Engineer: The site on our target, the flagellum biosynthesis repressor FlbT 1 from Alsobacter metallidurans, mixes oily side chains with polar and charged ones on a mostly helical surface. How does a binder cover the oily parts without stranding polar groups away from water? We start with a 90-residue minibinder.

Target: MRVDAGEVPVSFVLELKHHEVAYVGRAVLRNEGDRARITIDGHVPILREKEFMDPLTAKSPAENLYVAIQEMYLSGSDDAAGDFFSASRKLLSSLPHAQEPVSQLTNLVLTQEMSKALKVARTLIHLEGKSA

Starting binder: MKKEREEIRKEFEEFLREKFEEILKKAKDENEFFMLALDLLEEVSNRVKEAREKGADEEFDPRQEYFEMFKMLFRKFRRKFQKREREKEQ

Here is the predicted structure of the unmutated complex.
């Protein structure tokens, strides 16, 4: 298999239990039957059910940060960039010691490493909860 | 042509340098420096979005060039700010 610079072919095996969902780009896959095993070939954003944060339940700055990144990742659009920056400012106002992880997160978002950015954002949610 | 892209790149670099000089003068501490830099970064993000919407060639993605330039200048001016703050504490 030959890969151009900066690209890696991706083949994901996605296993879904009965009634389990996965988010693939702007689509929601819901398994209506028995356990399913699906291979997805291509470069498409995927979030498993446990990785997805419901935008309606996000309340804290770090959670709003996660949701903004999630939207940019799944949509491939930077329409949520304003929300990302707004949440970043609010997080730093309430948690000034988060400068370094916010800087790391910002770099990842700017370089389009959204999957890694979501992981950093989840650790920020954890840190935010401990600092209360 | 590549010459036109280079001229646009130089203009953007000069814009960023001017803005970071303003931030350097304005910021009272490192947290404020970072907050002001986030404001500038949001402006950069908006400019990149506008450039993409105006139908730039599909081969050219200004996102990587502009954000890498922002990151380079941010690090440079952060070091300048930190050096200035150390000198104030003498």
């Amino acid at each position: 298999m030959r890969v151009d610079a900066g690209e890696v072919p991706v083949s994901f095996v996605l296993e879904l239990k009965h009634h389990e969902v996965a988010y693939v780009g702007r689509a929601v896959l819901r398994n209506e039957g028995d356990r399913a095993r699906i291979t997805i070939d291509g470069h498409v954003p995927i979030l498993r059910e446990k990785e997805f944060m419901d935008p309606l339940t996000a309340k804290s700055p770090a959670e709003n940060l996660y949701v903004a990144i999630q939207e940019m990742y799944l949509s491939g659009s930077d329409d949520a960039a304003g929300d990302f920056f707004s949440a970043s400012r609010k997080l730093l106002s309430s948690l000034p010691h988060a400068q370094e992880p916010v800087s790391q997160l910002t770099n990842l978002v700017l370089t389009q490493e959204m999957s890694k950015a979501l992981k950093v954002a989840r650790t920020l949610i954890h840190l935010e909860g401990k600092s209360a | 042509m590549k010459k036109e892209r280079e001229e646009i790149r130089k203009e953007f670099e000069e814009f960023l340098r001017e803005k970071f000089e303003e931030i350097l003068k304005k910021a009272k501490d490192e947290n404020e420096f970072f907050m002001l830099a986030l404001d500038l970064l949001e402006e950069v993000s908006n400019r990149v979005k506008e450039a993409r919407e105006k139908g730039a060639d599909e081969e050219f993605d200004p996102r990587q060039e502009y954000f890498e330039m922002f990151k380079m200048l941010f690090r440079k001016f952060r070091r300048k700010f930190q050096k200035r703050e150390r000198e104030k504490e003498q």

Analyst: Every structure and outcome here is a model's prediction, untested by experiment. The binder initially leans on its second helix. Its F34, M35, L38 and L41 cover a stretch that includes the target's F85, L92 and L110, while its D39 and E42 form salt bridges with the target's R89.

Engineer: What does R52Y do, in that second helix?

Analyst: It is expected to make little difference. Neither arginine nor tyrosine keeps steady contact with the target here, so the starting design remains the current lead.

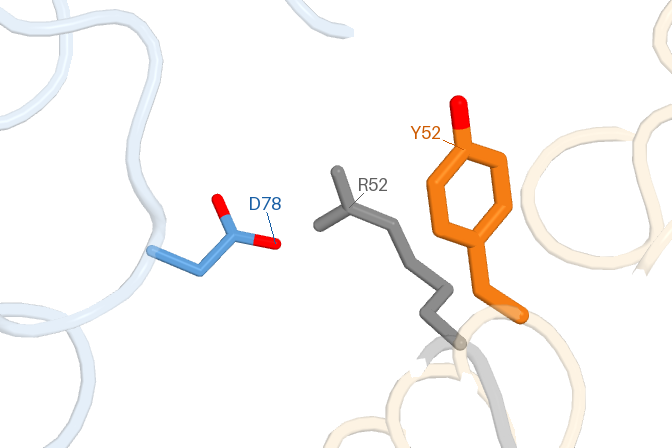
Binder mutation R52Y near the target's D78, with the old side chain gray, the new one orange and target residues blue. Each close-up shows one of several predicted models, with close polar atoms joined by dashes; a bond that most other predictions lack is treated as absent in the text.

Engineer: And E42Q together with R52M?

Analyst: That pair is expected to hurt. Binder residue 42 still lies against the target's F85, but its salt bridge to the target's R89 becomes a neutral hydrogen bond. Residue 52 stays out of contact. The lost charge pairing is the likelier cause, although this mutant doesn't separate the mutations.

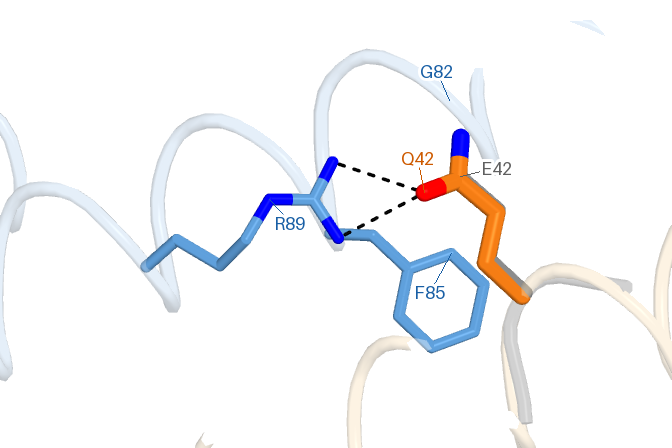
Binder mutation E42Q with the target's G82, F85 and R89.

Engineer: Suppose we combine L41Y with R63K, in the loop after that helix.

Analyst: The mutant is less likely to bind, by the model. In the current lead, L41 touches the target's L110 and R63 touches its Q112. The mutant has no reliable placement, so I can't describe new contacts or assign blame to either mutation.

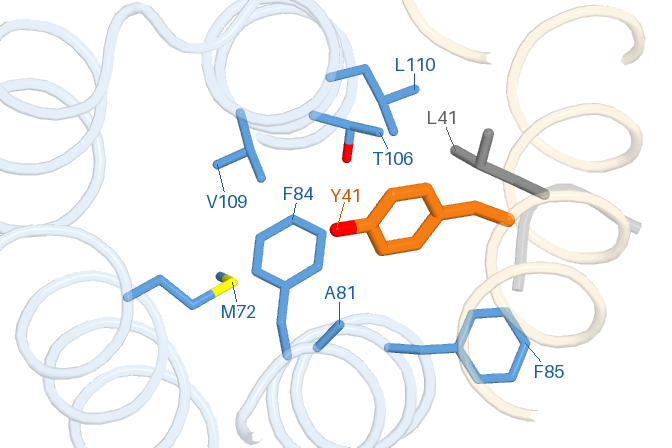
Binder mutation L41Y amid the target's M72, A81, F84, F85, T106, V109 and L110.

Engineer: What about L41K and R63Y at those same positions?

Analyst: Together they are expected to hurt badly. Again the binder's position is too uncertain for contacts to be read. Lysine would bring a charge to where leucine met the target's L110, and burying an unpaired charge is costly, but that is an inference from a double mutant.

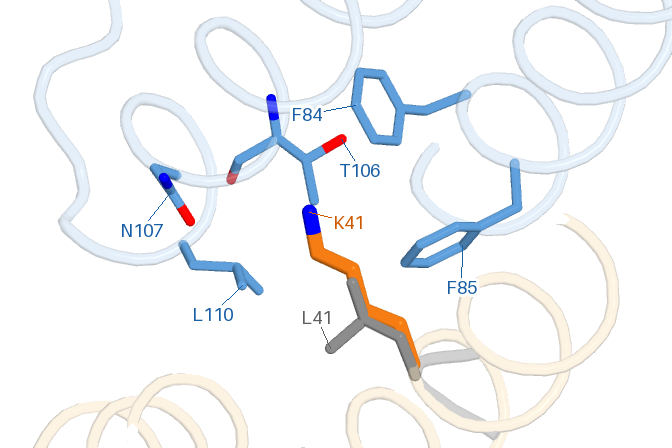
Binder mutation L41K, overlaid on the earlier design's pose, with the target's F84, F85, T106, N107 and L110.

Engineer: How does R63M fare alone?

Analyst: It is expected to hurt. Methionine rests on the target's D78, whereas arginine met Q112. The binder's F67 and F70 gain contact with the target's F85 and L110, respectively. However, its N31 loses a hydrogen bond to the target's Q99, its M35 leaves R89 and its E42 leaves F85. Those losses may outweigh the gains.

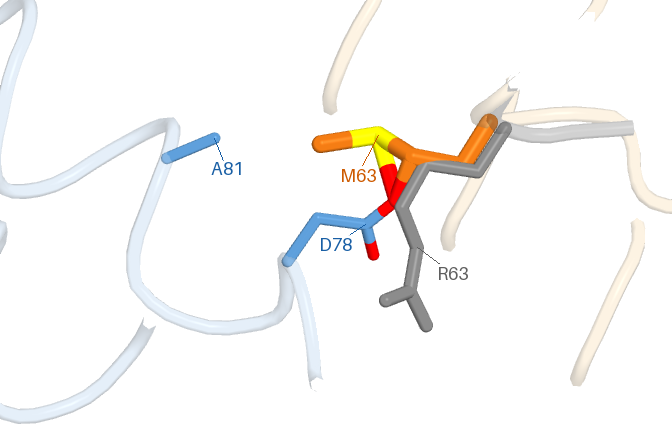
Binder mutation R63M beside the target's D78 and A81, with the old binder overlaid on the new pose.

Engineer: What if we shorten a second-helix lysine with K49A?

Analyst: The mutant is about as likely to bind, by the model. The lysine only grazes the target's D78 and D79, so there seems little to lose. Alanine makes no lasting contact, and the binder's S45 slips off the target's F85. We still keep the starting design.

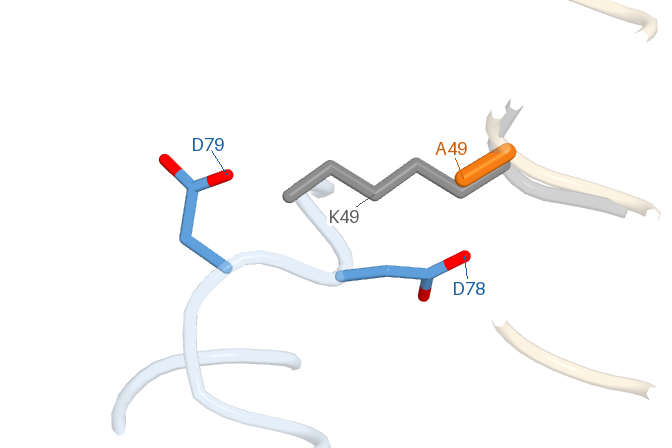
Binder mutation K49A near the target's D78 and D79.

Engineer: And K71Y, in the third helix?

Analyst: This mutation is expected to help. Lysine hardly reaches the target's N107, while tyrosine packs against it and hydrogen-bonds to its backbone and to the target's T106. A broad ring tipped with a hydroxyl seems well suited to this polar patch. The mutant becomes the current lead.

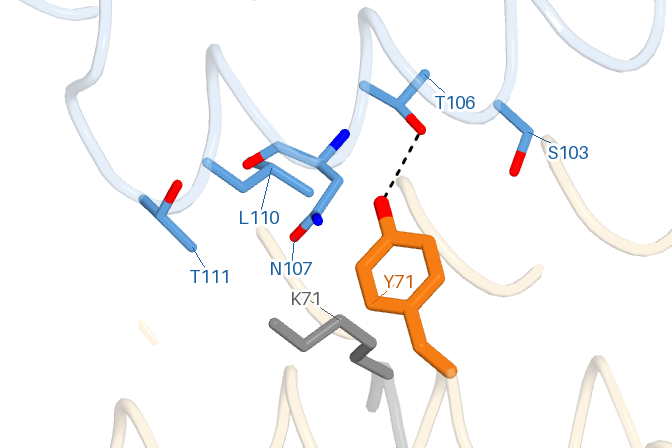
Binder mutation K71Y with the target's S103, T106, N107, L110 and T111.

Engineer: Next door, what happens with F70L?

Analyst: The mutant is much more likely to bind, by the model. Phenylalanine has no stable contact, but leucine settles against the target's L110, and the binder shifts. Its F34 gains packing on the target's L92, V102 and S103. In exchange, its L38 leaves the target's F85, its L41 leaves T106, and its N31 loses the bond to Q99. The smaller side chain may let the whole helical face seat better. F70L joins K71Y in the current lead.

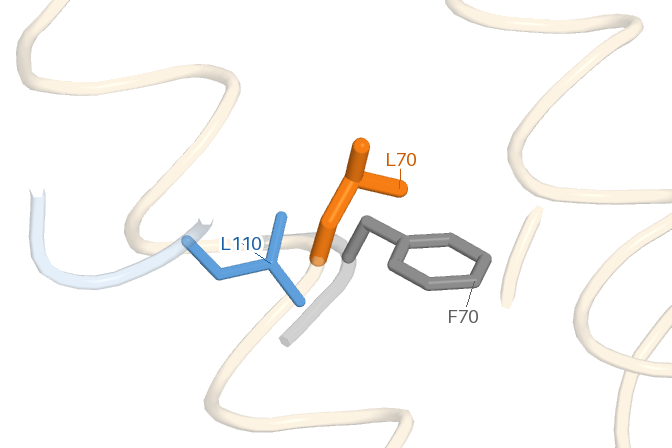
Binder mutation F70L beside the target's L110, with the old binder overlaid on the new pose.

Engineer: How about D39E with R63Y on that background?

Analyst: The combination is expected to help, though the contacts don't readily explain why. The binder's E39 packs against the target's R89, where D39 had a salt bridge. Its R63 had hydrogen bonds with the target's G76 and Q112, while Y63 holds no steady contact. The binder's N31 does regain its bond to the target's Q99. Neither mutation can take sole credit, and both enter the current lead. R63Y is evidently tolerable here, which adds to the suspicion on L41K earlier.

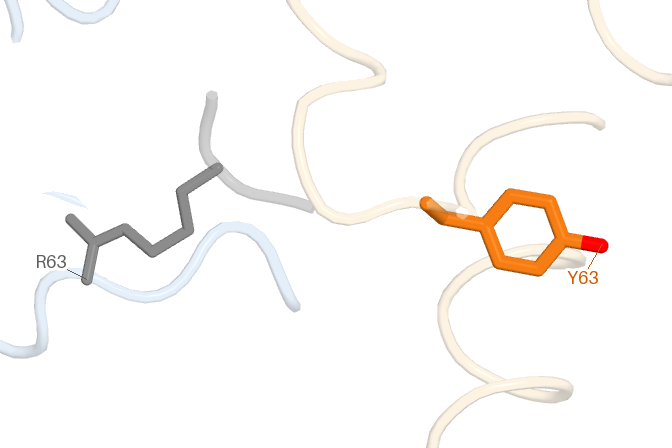
Binder mutation R63Y, with the old binder overlaid on the new pose and no target residue near enough to draw.

Engineer: What do L41F and R75Q do together?

Analyst: They are expected to leave binding about the same. Binder residue 41 now faces the target's F85, and phenylalanine packs there as leucine does. The binder's Q75 adds a hydrogen bond to the target's N107, where arginine had no regular partner, but without a net benefit. Neither is kept.

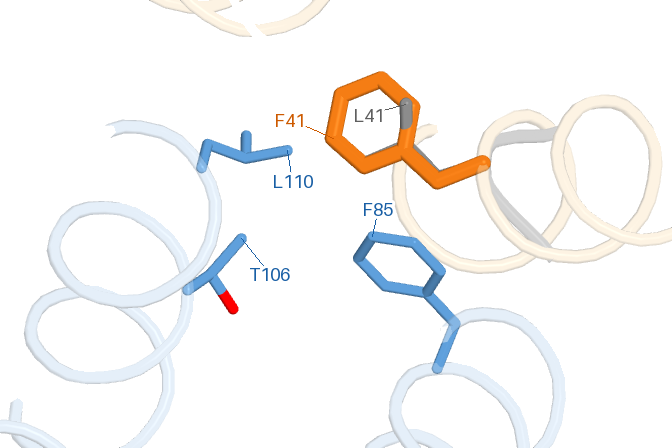
Binder mutation L41F with the target's F85, T106 and L110.

Engineer: And a phenylalanine one position along, E42F?

Analyst: That is expected to hurt severely. The binder's E42 sits against the target's G82 and S86, hydrogen-bonds to S86 and pairs with R89. A bulky, uncharged ring can make neither polar bond, and the mutant has no dependable pose. With the earlier E42Q pair, this suggests that the negative charge matters.

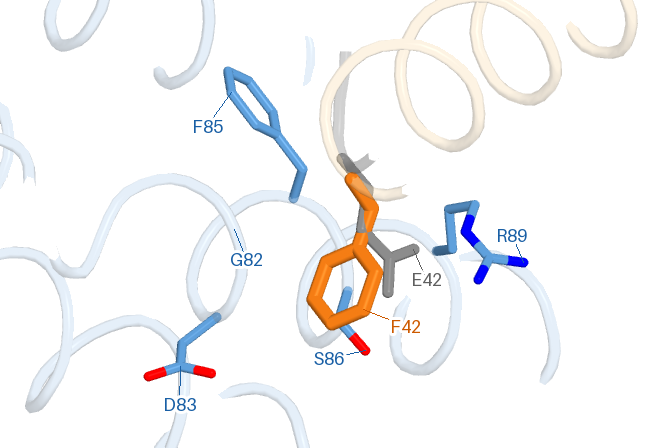
Binder mutation E42F, overlaid on the earlier design's pose, with the target's G82, D83, F85, S86 and R89.

Engineer: Does I8L, in the first helix, change anything?

Analyst: No real change is expected. Neither side chain engages the target. The binder's N31 loses its bond to the target's Q99 without evident cost, and the current lead stands.

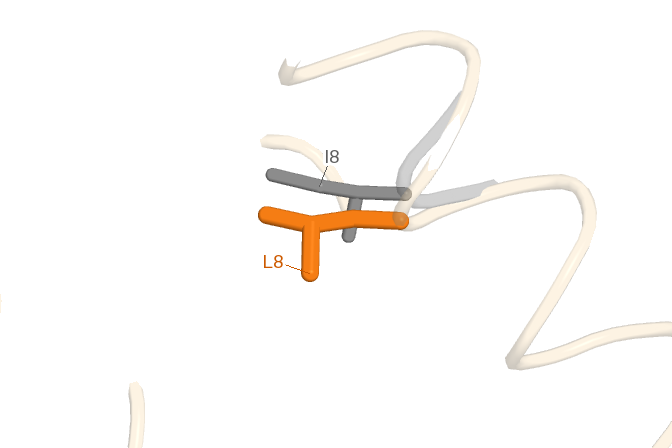
Binder mutation I8L, with no target residue close enough to show.

Engineer: What about two alanines, S45A and E68A?

Analyst: By the model, this mutant is no more or less likely to bind. The binder's A45 packs on the target's A81 and F85 just as serine does, so the hydroxyl appears dispensable. Its A68 merely brushes the target's L110, where glutamate had no steady contact, and its N31 again lets go of Q99. We leave both out.

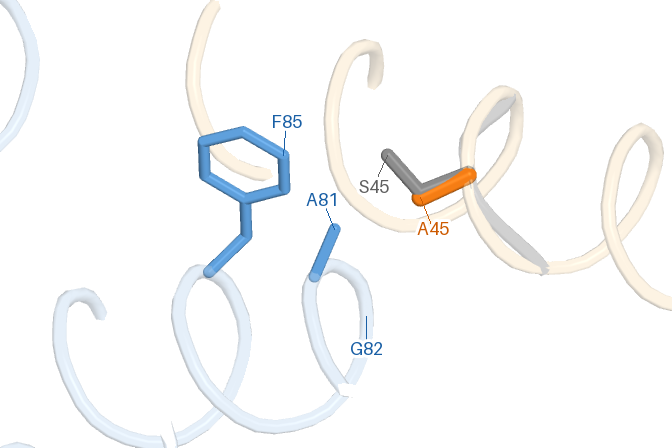
Binder mutation S45A with the target's A81, G82 and F85.

Engineer: And L41N by itself?

Analyst: The mutant is far less likely to bind, by the model. Asparagine still touches the target's F85, but the binder's S45 loses that ring and its N31 loses the bond to Q99. A polar amide probably pays to leave water and gets little back from an oily neighbor. This single mutation is the clearest sign that binder position 41 needs a nonpolar side chain.

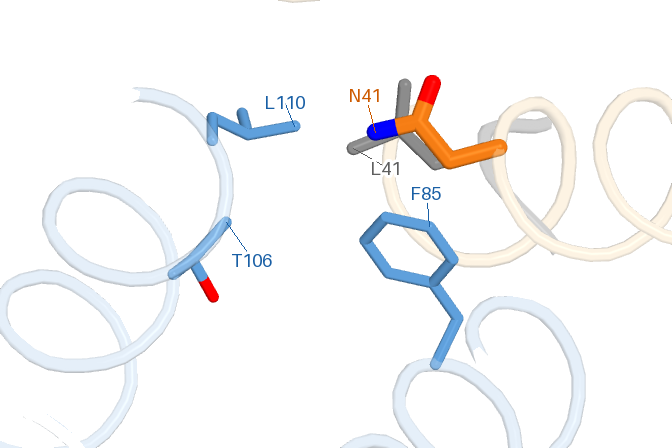
Binder mutation L41N with the target's F85, T106 and L110.

Engineer: How does F34L with L40V compare?

Analyst: The expected effect is roughly neutral. Leucine at binder position 34 covers the target's L92, Q99, V102 and S103, as phenylalanine does, so a ring seems unnecessary. Residue 40 stays off the interface. The binder's N31 gains packing on the target's Q99 and a bond to its P96 backbone, but the binder's E30 nears the target's like-charged E100. The current lead is unchanged.

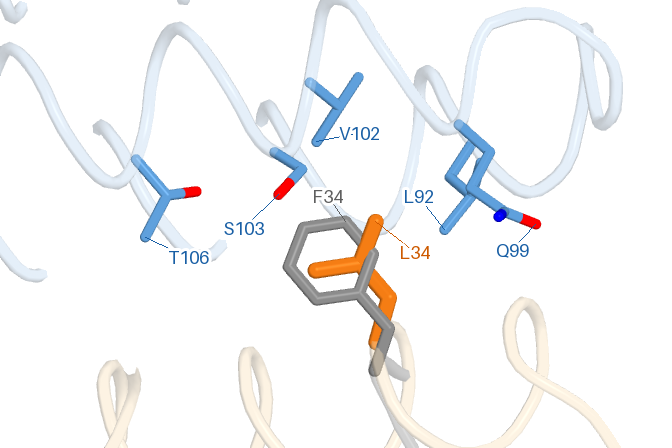
Binder mutation F34L among the target's L92, Q99, V102, S103 and T106.

Engineer: What about L70M?

Analyst: It is expected neither to help nor to hurt. Methionine meets the target's L110 as leucine does, though the binder's N31 drops its bond to Q99. Both side chains are nonpolar and more pliable than phenylalanine, which may be what this spot needs. Leucine stays.

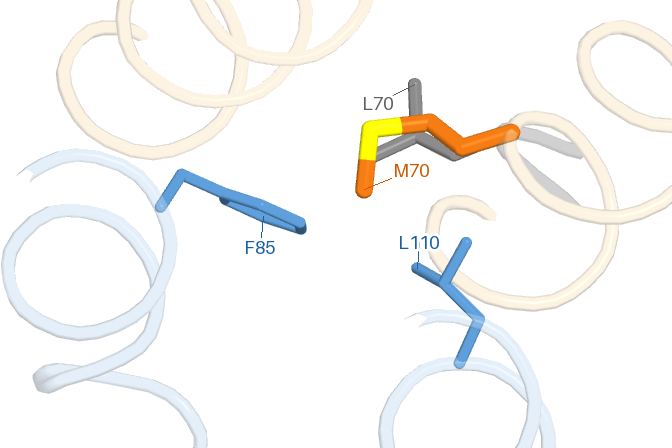
Binder mutation L70M with the target's F85 and L110.

Engineer: Which design comes out best overall?

Analyst: The one carrying D39E, R63Y, F70L and K71Y. It is much more likely to bind than the start, by the model, and its interface is predicted with confidence.

Final binder: MKKEREEIRKEFEEFLREKFEEILKKAKDENEFFMLALELLEEVSNRVKEAREKGADEEFDPYQEYFEMLYMLFRKFRRKFQKREREKEQ

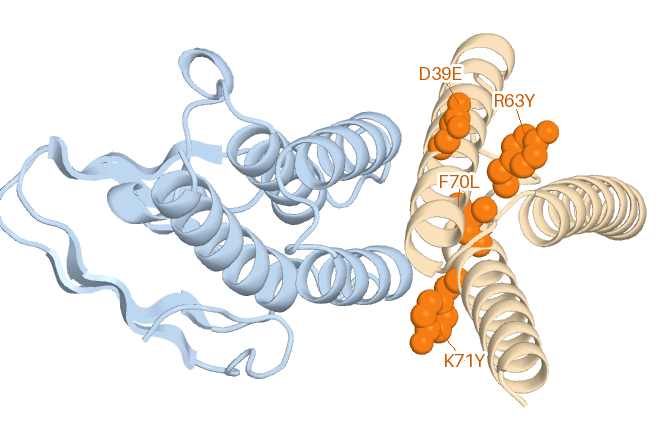
The whole final complex, with the target pale blue, the binder pale orange and side chains that differ from the start as orange spheres.

Engineer: So what does this target want from a binder?

Analyst: The predictions favor a nonpolar face across the binder's second and third helices. Its positions 34, 35, 38 and 41 cover the target's surface around L92 and F85, with leucine or phenylalanine acceptable at 34 and 41. Small residues suit binder position 45, against the target's A81 and F85. The binder's F67 and a leucine or methionine at 70 cover the target's L110.

For the polar parts, they favor glutamate at binder position 42, meeting the target's S86 and R89, and tyrosine at 71, which ends up against the target's N107, L110 and T111. The binder's E39 and Y63 are supported only as a pair, and its N31 bond to the target's Q99 appears optional. In the binder, the predictions argue against polar or charged residues at 41, losing the charge at 42, and phenylalanine at 70.